Student: The target is the YjcQ protein from Eubacteriales, possibly one domain of it, and the binder is a 77-residue minibinder. These are the starting sequences.
Target: MATDIKQQVLQAIYAEYQKELPNMGEITSKKLQIEEQIFLAALMKLQNEKLIQGVFWSPAETMDIRRVRVLNRDNLFLTKEGVQYMENHSG
Starting binder: MTKEEILEELKEEAKKYADEGLKMANRLIMRAPKKAREVAIAAGDKKLGDKEHDEVIVEGQEIRDEVLKEAAEAANN

Predicted complex (target, then binder):
Amino acid sequence: MATDIKQQVLQAIYAEYQKELPNMGEITSKKLQIEEQIFLAALMKLQNEKLIQGVFWSPAETMDIRRVRVLNRDNLFLTKEGVQYMENHSG
Amino acid sequence: MTKEEILEELKEEAKKYADEGLKMANRLIMRAPKKAREVAIAAGDKKLGDKEHDEVIVEGQEIRDEVLKEAAEAANN
């Protein structure tokens, strides 16, 4: 079983991207059976690496910066870099 | 088929489903980048396809916002 959560999340996003009518809302911690904070950290890492974009994170004012909170991800999309990455690792 | 033709088809489809809201509009705009890339690759120009993929996303979001705004204004009149 794969232990690379970032890769699992990216794979799920790529599979959704390949559909005729993608719905990135289907990519959730519950559906992937990944703990929520681990899932959100994977999304943040993917976005920091420019493989996805469109996730808006809540500002960390007085909160613990280790906790990740998403403000909005309705605009989540797989970038060309994300597509290229998955094409180079598929097969 | 060109990037501009793909975006025009997207705009017409987004108008057709505008009253279903933001989530449906977002799903529709996500079809265009894949299509633009695939058409360019089929024509032998992967570099153009990769470039147009991201361009179409940005332009599609602008179309989504315009269509939803127009639909909301029409619903209020």
What does the binding site look like?

Tutor: It has two neighbouring parts. One runs from the target's Tyr17 and Gln18, at a helix end, through the loop Lys19 to Asn23. The other is the loop Asp74 to Thr79, leading into a helix with Lys80, Glu81, Val83, Gln84 and Glu87. So greasy residues such as Leu21, Pro22 and Phe77 sit among charges and loop backbone. The starting binder meets them with helices 2 and 3. The structures here, and the binding verdicts drawn from them, are computed, not measured.

Student: The first candidate carries A14L and Q61M. Does it represent an improvement in predicted binding?

Tutor: Yes, a predicted improvement, and it becomes the parent sequence. On helix 3, Gln61 only grazes the target's Asn75 and Phe77, whereas Met61 packs against both. A greasier side chain plausibly suits Phe77. Residue 14, on helix 1, has no steady target contact either way, so its share is unknown.

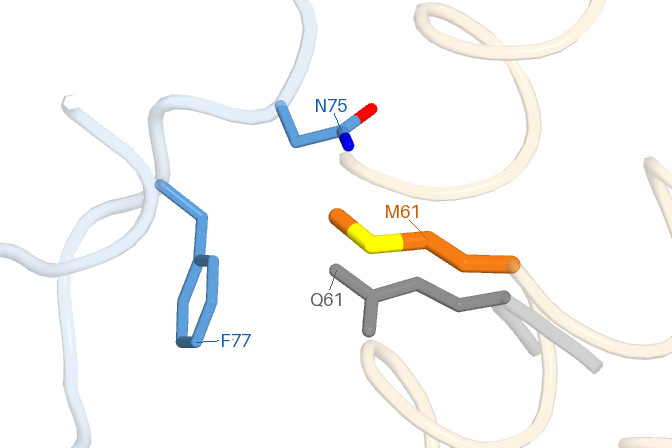
Close-up of Q61M near the target's Asn75 and Phe77, with the old side chain gray, the new one orange and the target blue. Dashes in these pictures mark polar contacts in a single prediction; some don't hold up in repeat predictions, and the text doesn't count them.

Student: Next come M61N and R64M, both on helix 3. How is this candidate predicted to bind compared with the parent sequence?

Tutor: Far more weakly, by prediction, so the parent sequence stays. There, Met61 packs on the target's Asn75 and Phe77, and Arg64 hydrogen-bonds to Asn75. With both changed, the model finds no dependable binding arrangement. Asn61 may be too short to replace Met, but the two mutations can't be separated.

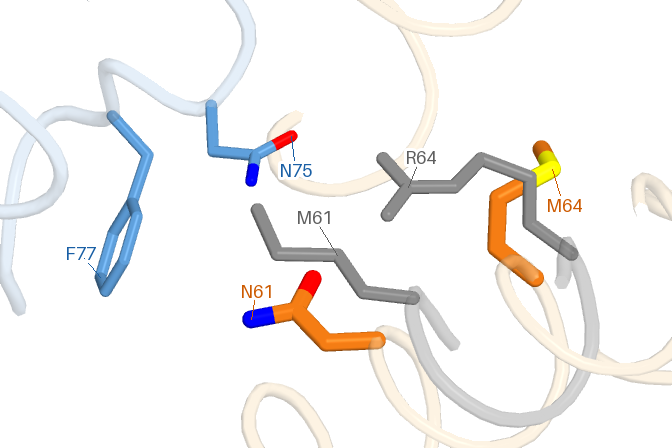
Close-up of M61N and R64M, laid onto the parent's pose, with the target's Asn75 and Phe77.

Student: What about M30H, K34R and R64A together? Does that candidate outperform the parent sequence in predicted binding?

Tutor: No, it is predicted to underperform badly, and the parent sequence is kept. On helix 2, Met30 packs on the target's Pro22 and Phe77, while Lys34 hydrogen-bonds to the backbone of Gln18 and Lys19. Arg64 holds Asn75. No reliable placement survives the triple change. Losing Arg64's long polar side chain may contribute, though nothing here isolates it.

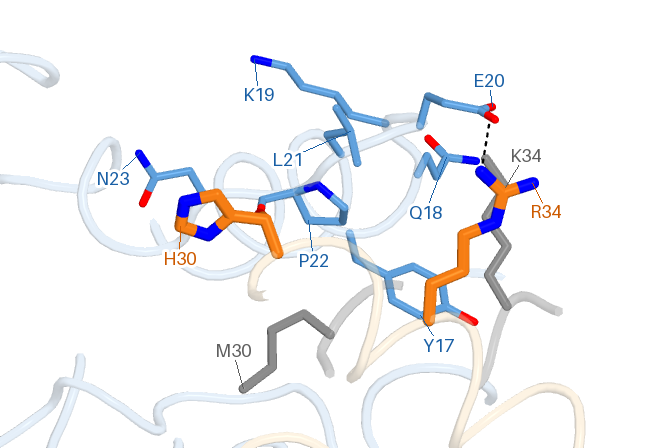
Close-up of M30H and K34R beside the target's loop from Tyr17 to Asn23.

Student: M30I and R64Q are gentler swaps. How does this candidate stack up against the parent sequence on predicted binding?

Tutor: Far behind it, in the predictions, so nothing is carried forward. Ile30 is still hydrophobic and Gln64 still polar, yet the contacts of Met30 with the target's Pro22 and Phe77, and of Arg64 with Asn75, give way to an unsettled pose. Perhaps the shape of Met30 matters as well as its greasiness.

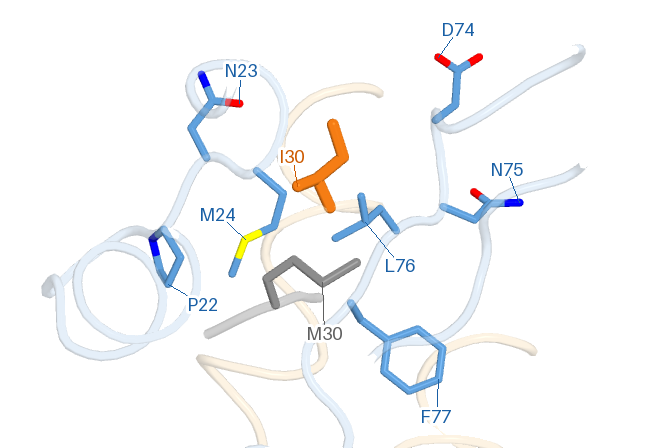
Close-up of M30I, laid onto the parent's pose, with target residues including Pro22, Asn75 and Phe77.

Student: Now N26V on helix 2 with D54E on helix 3. Is this predicted to be a stronger partner for the target than the parent sequence?

Tutor: No, a much weaker one by prediction; the parent sequence stands. Asn26 hydrogen-bonds to the backbone of the target's Asp74, which valine's side chain cannot do. Asp54 packs on Phe77 and Thr79 and hydrogen-bonds to the backbone of Lys80. Glutamate keeps the charge but is longer, which may not suit that spot. The pair has no trustworthy predicted interface.

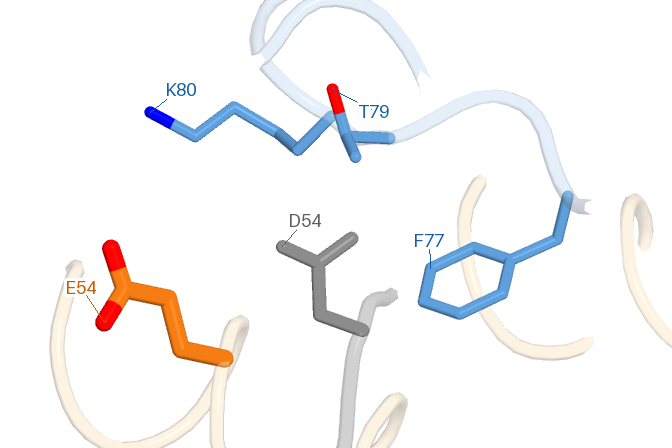
Close-up of D54E, laid onto the parent's pose, with the target's Phe77, Thr79 and Lys80.

Student: M30S and R31A trim two neighbours on helix 2. Does that improve predicted binding?

Tutor: No, a large predicted regression, and the parent sequence remains. Met30 packs on the target's Pro22 and Phe77, and Arg31 on Leu21. Serine and alanine are both much smaller, so lost packing is a likely reason. The model can't place this candidate with any certainty.

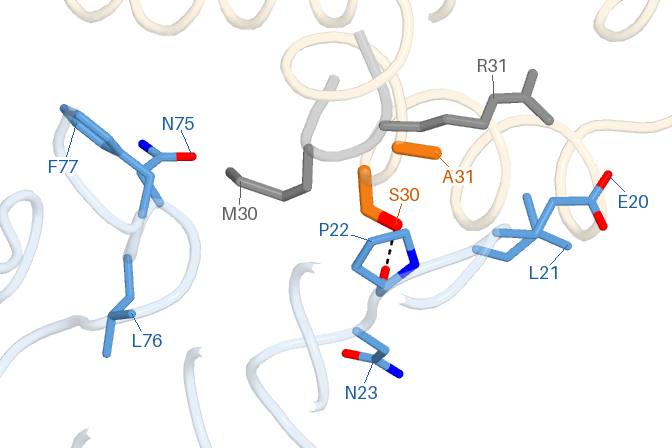
Close-up of M30S and R31A near target residues including Leu21, Pro22 and Phe77.

Student: The next candidate has R27E on helix 2 and V58G on helix 3. How is it predicted to bind compared with the parent sequence?

Tutor: Much more weakly, according to the predictions, so the parent sequence is unchanged. Arg27 hydrogen-bonds to the backbone of the target's Leu21 and packs on Leu21, Pro22 and Asn23; Val58 packs on Phe77. Glu27 reverses the charge and Gly58 has no side chain to pack. Either could hurt, and the predicted interface becomes undefined.

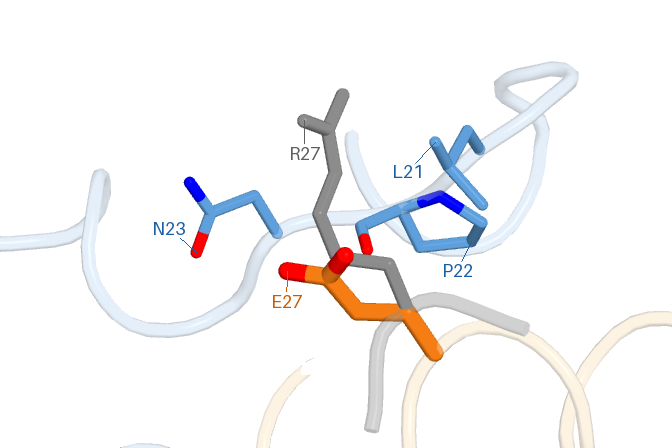
Close-up of R27E beside the target's Leu21, Pro22 and Asn23.

Student: And K34M with R37Y, again on helix 2? Does it outperform the parent sequence in the predictions?

Tutor: No, it is predicted to fall far short, and it is dropped. Lys34 hydrogen-bonds to the backbone of the target's Gln18 and Lys19, and Arg37 forms a salt bridge with Glu87. Both replacements give up a positive charge, a plausible cost at this site. No clear binding mode remains.

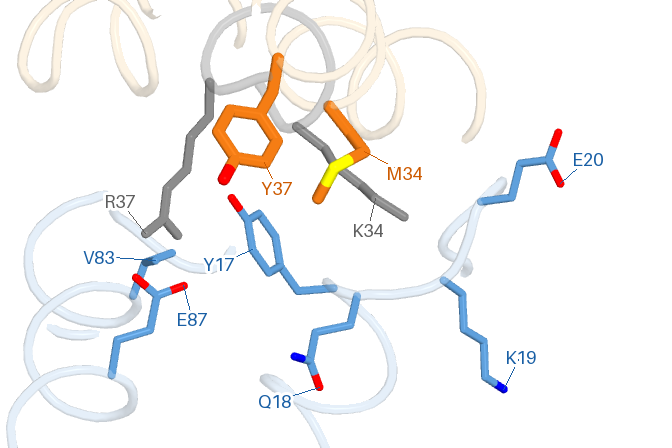
Close-up of K34M and R37Y with target residues including Gln18, Lys19 and Glu87.

Student: K34Q keeps a polar group, and it comes with M61N. Where does this candidate rank on predicted binding?

Tutor: Well behind the parent sequence, by prediction, so that sequence stays. Gln34 can still hydrogen-bond but lacks lysine's charge, and Asn61 is again shorter than Met61, which packs on the target's Asn75 and Phe77. The predicted complex loses its definition, and the blame can't be divided.

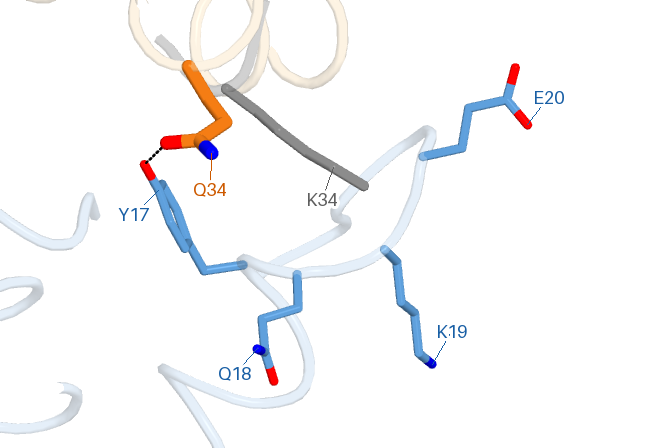
Close-up of K34Q with the target's Tyr17, Gln18, Lys19 and Glu20.

Student: Consider H53Q and D54S, side by side on helix 3. Is this predicted to be a stronger partner than the parent sequence?

Tutor: No, a far weaker one in the predictions, and the parent sequence holds. His53 hydrogen-bonds to the backbone of the target's Leu78 and packs on Thr79 and Lys80. Asp54 packs on Phe77 and Thr79 and hydrogen-bonds to the backbone of Lys80. Ser54 is smaller and uncharged, which may weaken that anchor. The pose is no longer credible.

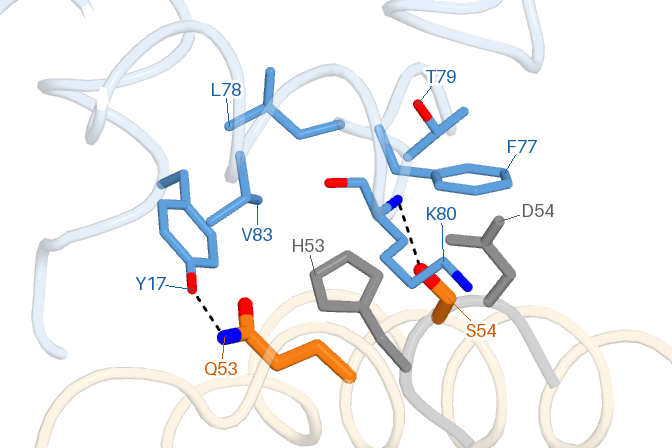
Close-up of H53Q and D54S with target residues including Tyr17, Leu78, Thr79 and Lys80.

Student: Here K23E on helix 2 joins M61Q, which restores the original residue. Does it represent a predicted improvement?

Tutor: Yes, a predicted improvement, and it becomes the new parent sequence. The binder's Lys23 has no steady contact, while Glu23 hydrogen-bonds to the target's Asn23. Gln61 gives up Met61's packing on Phe77 but keeps Asn75 and hydrogen-bonds to its backbone. Polar contact may compensate for lost grease here, though the two mutations arrive together.

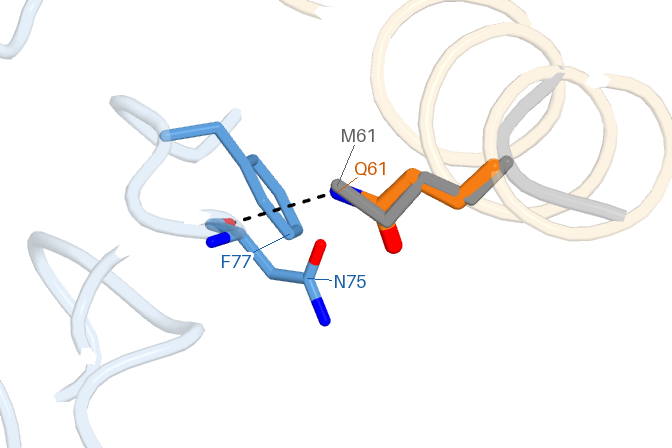
Close-up of M61Q with the target's Asn75 and Phe77.

Student: T2S, in a loop, comes with K34R. How is this candidate predicted to bind compared with the parent sequence?

Tutor: More weakly, by prediction, so the parent sequence stays. Arg34 still packs on the target's Tyr17 and hydrogen-bonds to the backbone of Lys19, and it gains a salt bridge with Glu20. But it loses its hydrogen bond to Tyr17's backbone. Elsewhere, His53 loses its hydrogen bond to Tyr17, and Asp54 its salt bridge with Lys80. Those losses may outweigh the gain. Residue 2 touches nothing steadily.

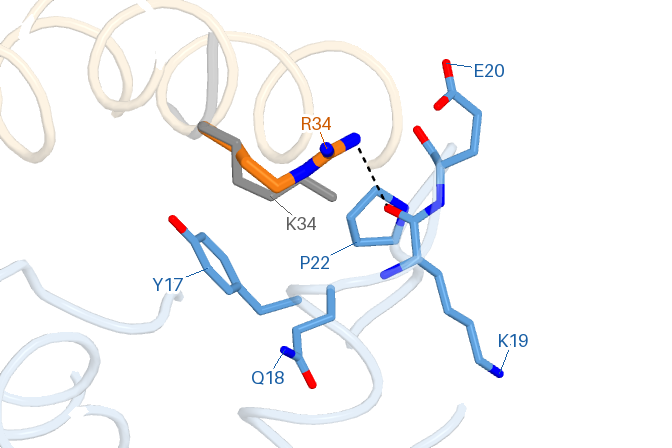
Close-up of K34R with target residues including Tyr17, Lys19 and Glu20.

Student: R37E and D54N both alter charge. Does this candidate outperform the parent sequence in predicted binding?

Tutor: No, it is predicted to underperform, and it goes no further. Glu37 swaps Arg37's salt bridge with the target's Glu87 for one with Lys80. Asn54 keeps the hydrogen bond to Lys80's backbone and adds one to Glu81, but its lost charge ends the salt bridge with Lys80. His53 also lets go of Tyr17 and Thr79, which may add to the cost.

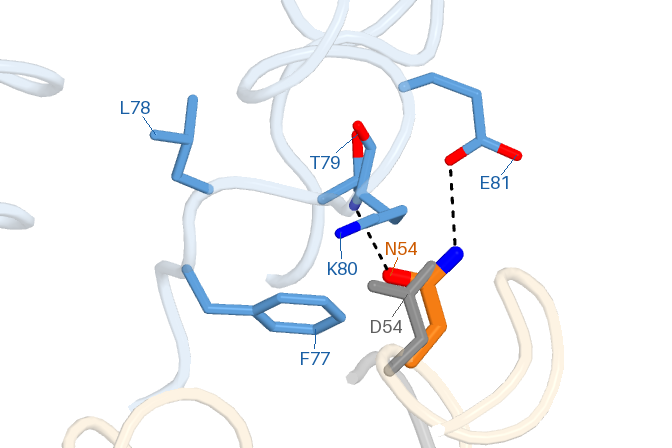
Close-up of D54N with target residues including Phe77, Thr79, Lys80 and Glu81.

Student: Now N26R, K34R and K47E together. How does the candidate stack up on predicted binding?

Tutor: Ahead of the parent sequence, by prediction, and it takes over that role. Asn26 hydrogen-bonds to the backbone of the target's Asp74; Arg26 instead forms a salt bridge with Asp74, a natural pairing of opposite charges. Arg34 keeps lysine's hydrogen bonds to the backbone of Tyr17 and Lys19 and adds packing on Gln18. Residue 47, on helix 3, has no steady contact before or after. The credit can't be assigned to one mutation.

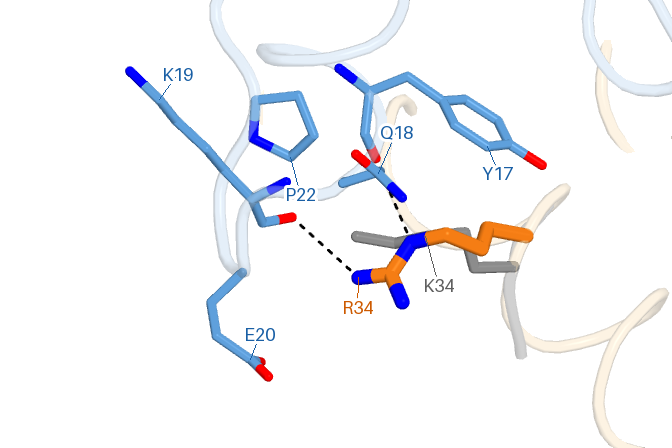
Close-up of K34R with target residues including Tyr17, Gln18 and Lys19.

Student: R26N reverses one of those, alongside P33A on helix 2. Is the result predicted to be a stronger partner for the target?

Tutor: Yes, a stronger one in the predictions, so it becomes the parent sequence. Asn26 loses the salt bridge but hydrogen-bonds to the target's Asn75 and Asp74's backbone, and packs on Phe77. Several contacts may be worth more than one charge pair. Ala33 loses proline's packing on Phe77, so the contacts don't show whether P33A helps.

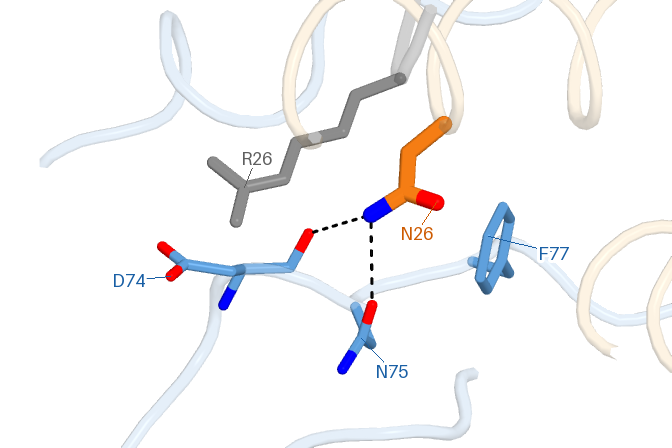
Close-up of R26N with the target's Asp74, Asn75 and Phe77.

Student: L22K on helix 2 is paired with Q61M. Does this candidate improve predicted binding?

Tutor: No; predicted binding is about the same, so the parent sequence stays. Leu22 packs on the target's Asp74, while Lys22 makes only faint contact with Asp74 and Asn75. Met61 packs on Asn75 as well as Phe77, where Gln61 packs on Phe77 alone. The loss and the gain may roughly cancel.

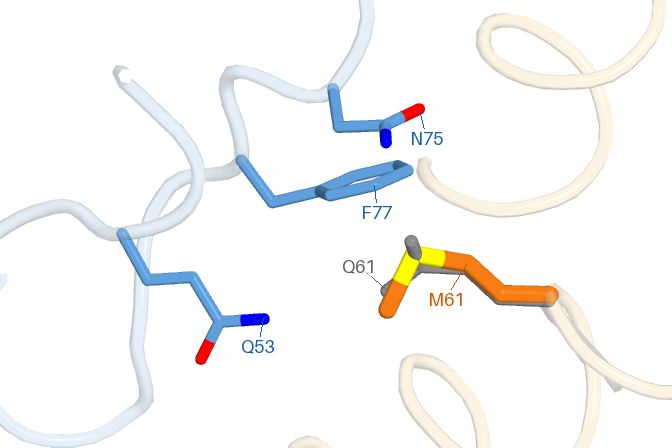
Close-up of Q61M with the target's Gln53, Asn75 and Phe77.

Student: Which design comes out best overall?

Tutor: The candidate with R26N and P33A, predicted to bind far better than the start. It differs from the starting binder by A14L, K23E, P33A, K34R and K47E.
Best design: MTKEEILEELKEELKKYADEGLEMANRLIMRAARKAREVAIAAGDKELGDKEHDEVIVEGQEIRDEVLKEAAEAANN

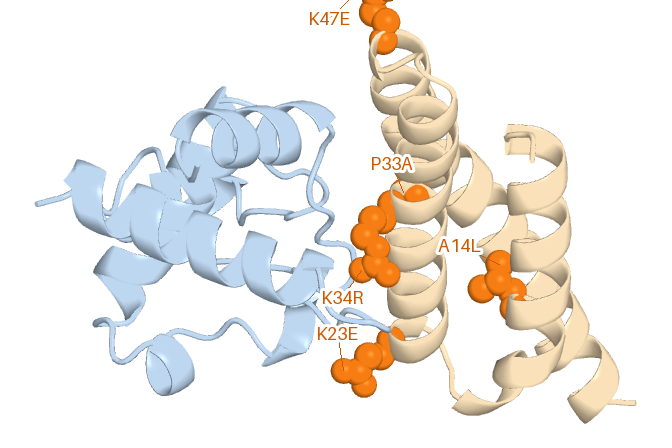
The whole complex, target pale blue and binder pale orange, with side chains that differ from the start as orange spheres.

Student: So what does this target want from a binder?

Tutor: The predictions favor a greasy centre ringed by matched polar contacts. Met30 sits at that centre, packing on the target's Tyr17, Pro22, Met24, Phe77 and Leu78; His, Ile and Ser there all appear in candidates that fare far worse, though never alone. Ile29 and Ile57 also pack on Phe77 but go untested.

Around them, position 27 favors Arg against the Leu21 to Asn23 loop, and position 37 favors Arg facing Glu87. Position 34 favors a long, positively charged side chain: Met and Gln accompany large losses, while Arg succeeds in only one of three combinations, so its benefit depends on context. On helix 3, His53 and Asp54 look worth keeping, since Glu, Asn and Ser at 54 all come with losses. So does every replacement of Arg64, which reaches Asn75.

Some positions are more tolerant. At 26, Asn or Arg can serve, but Val comes with a large loss; at 61, Gln or Met can, but Asn doesn't. The predictions advise against shrinking the greasy contacts, or removing or reversing charges that already have partners. Because mutations nearly always arrive together, these are leanings to test one at a time, not rules.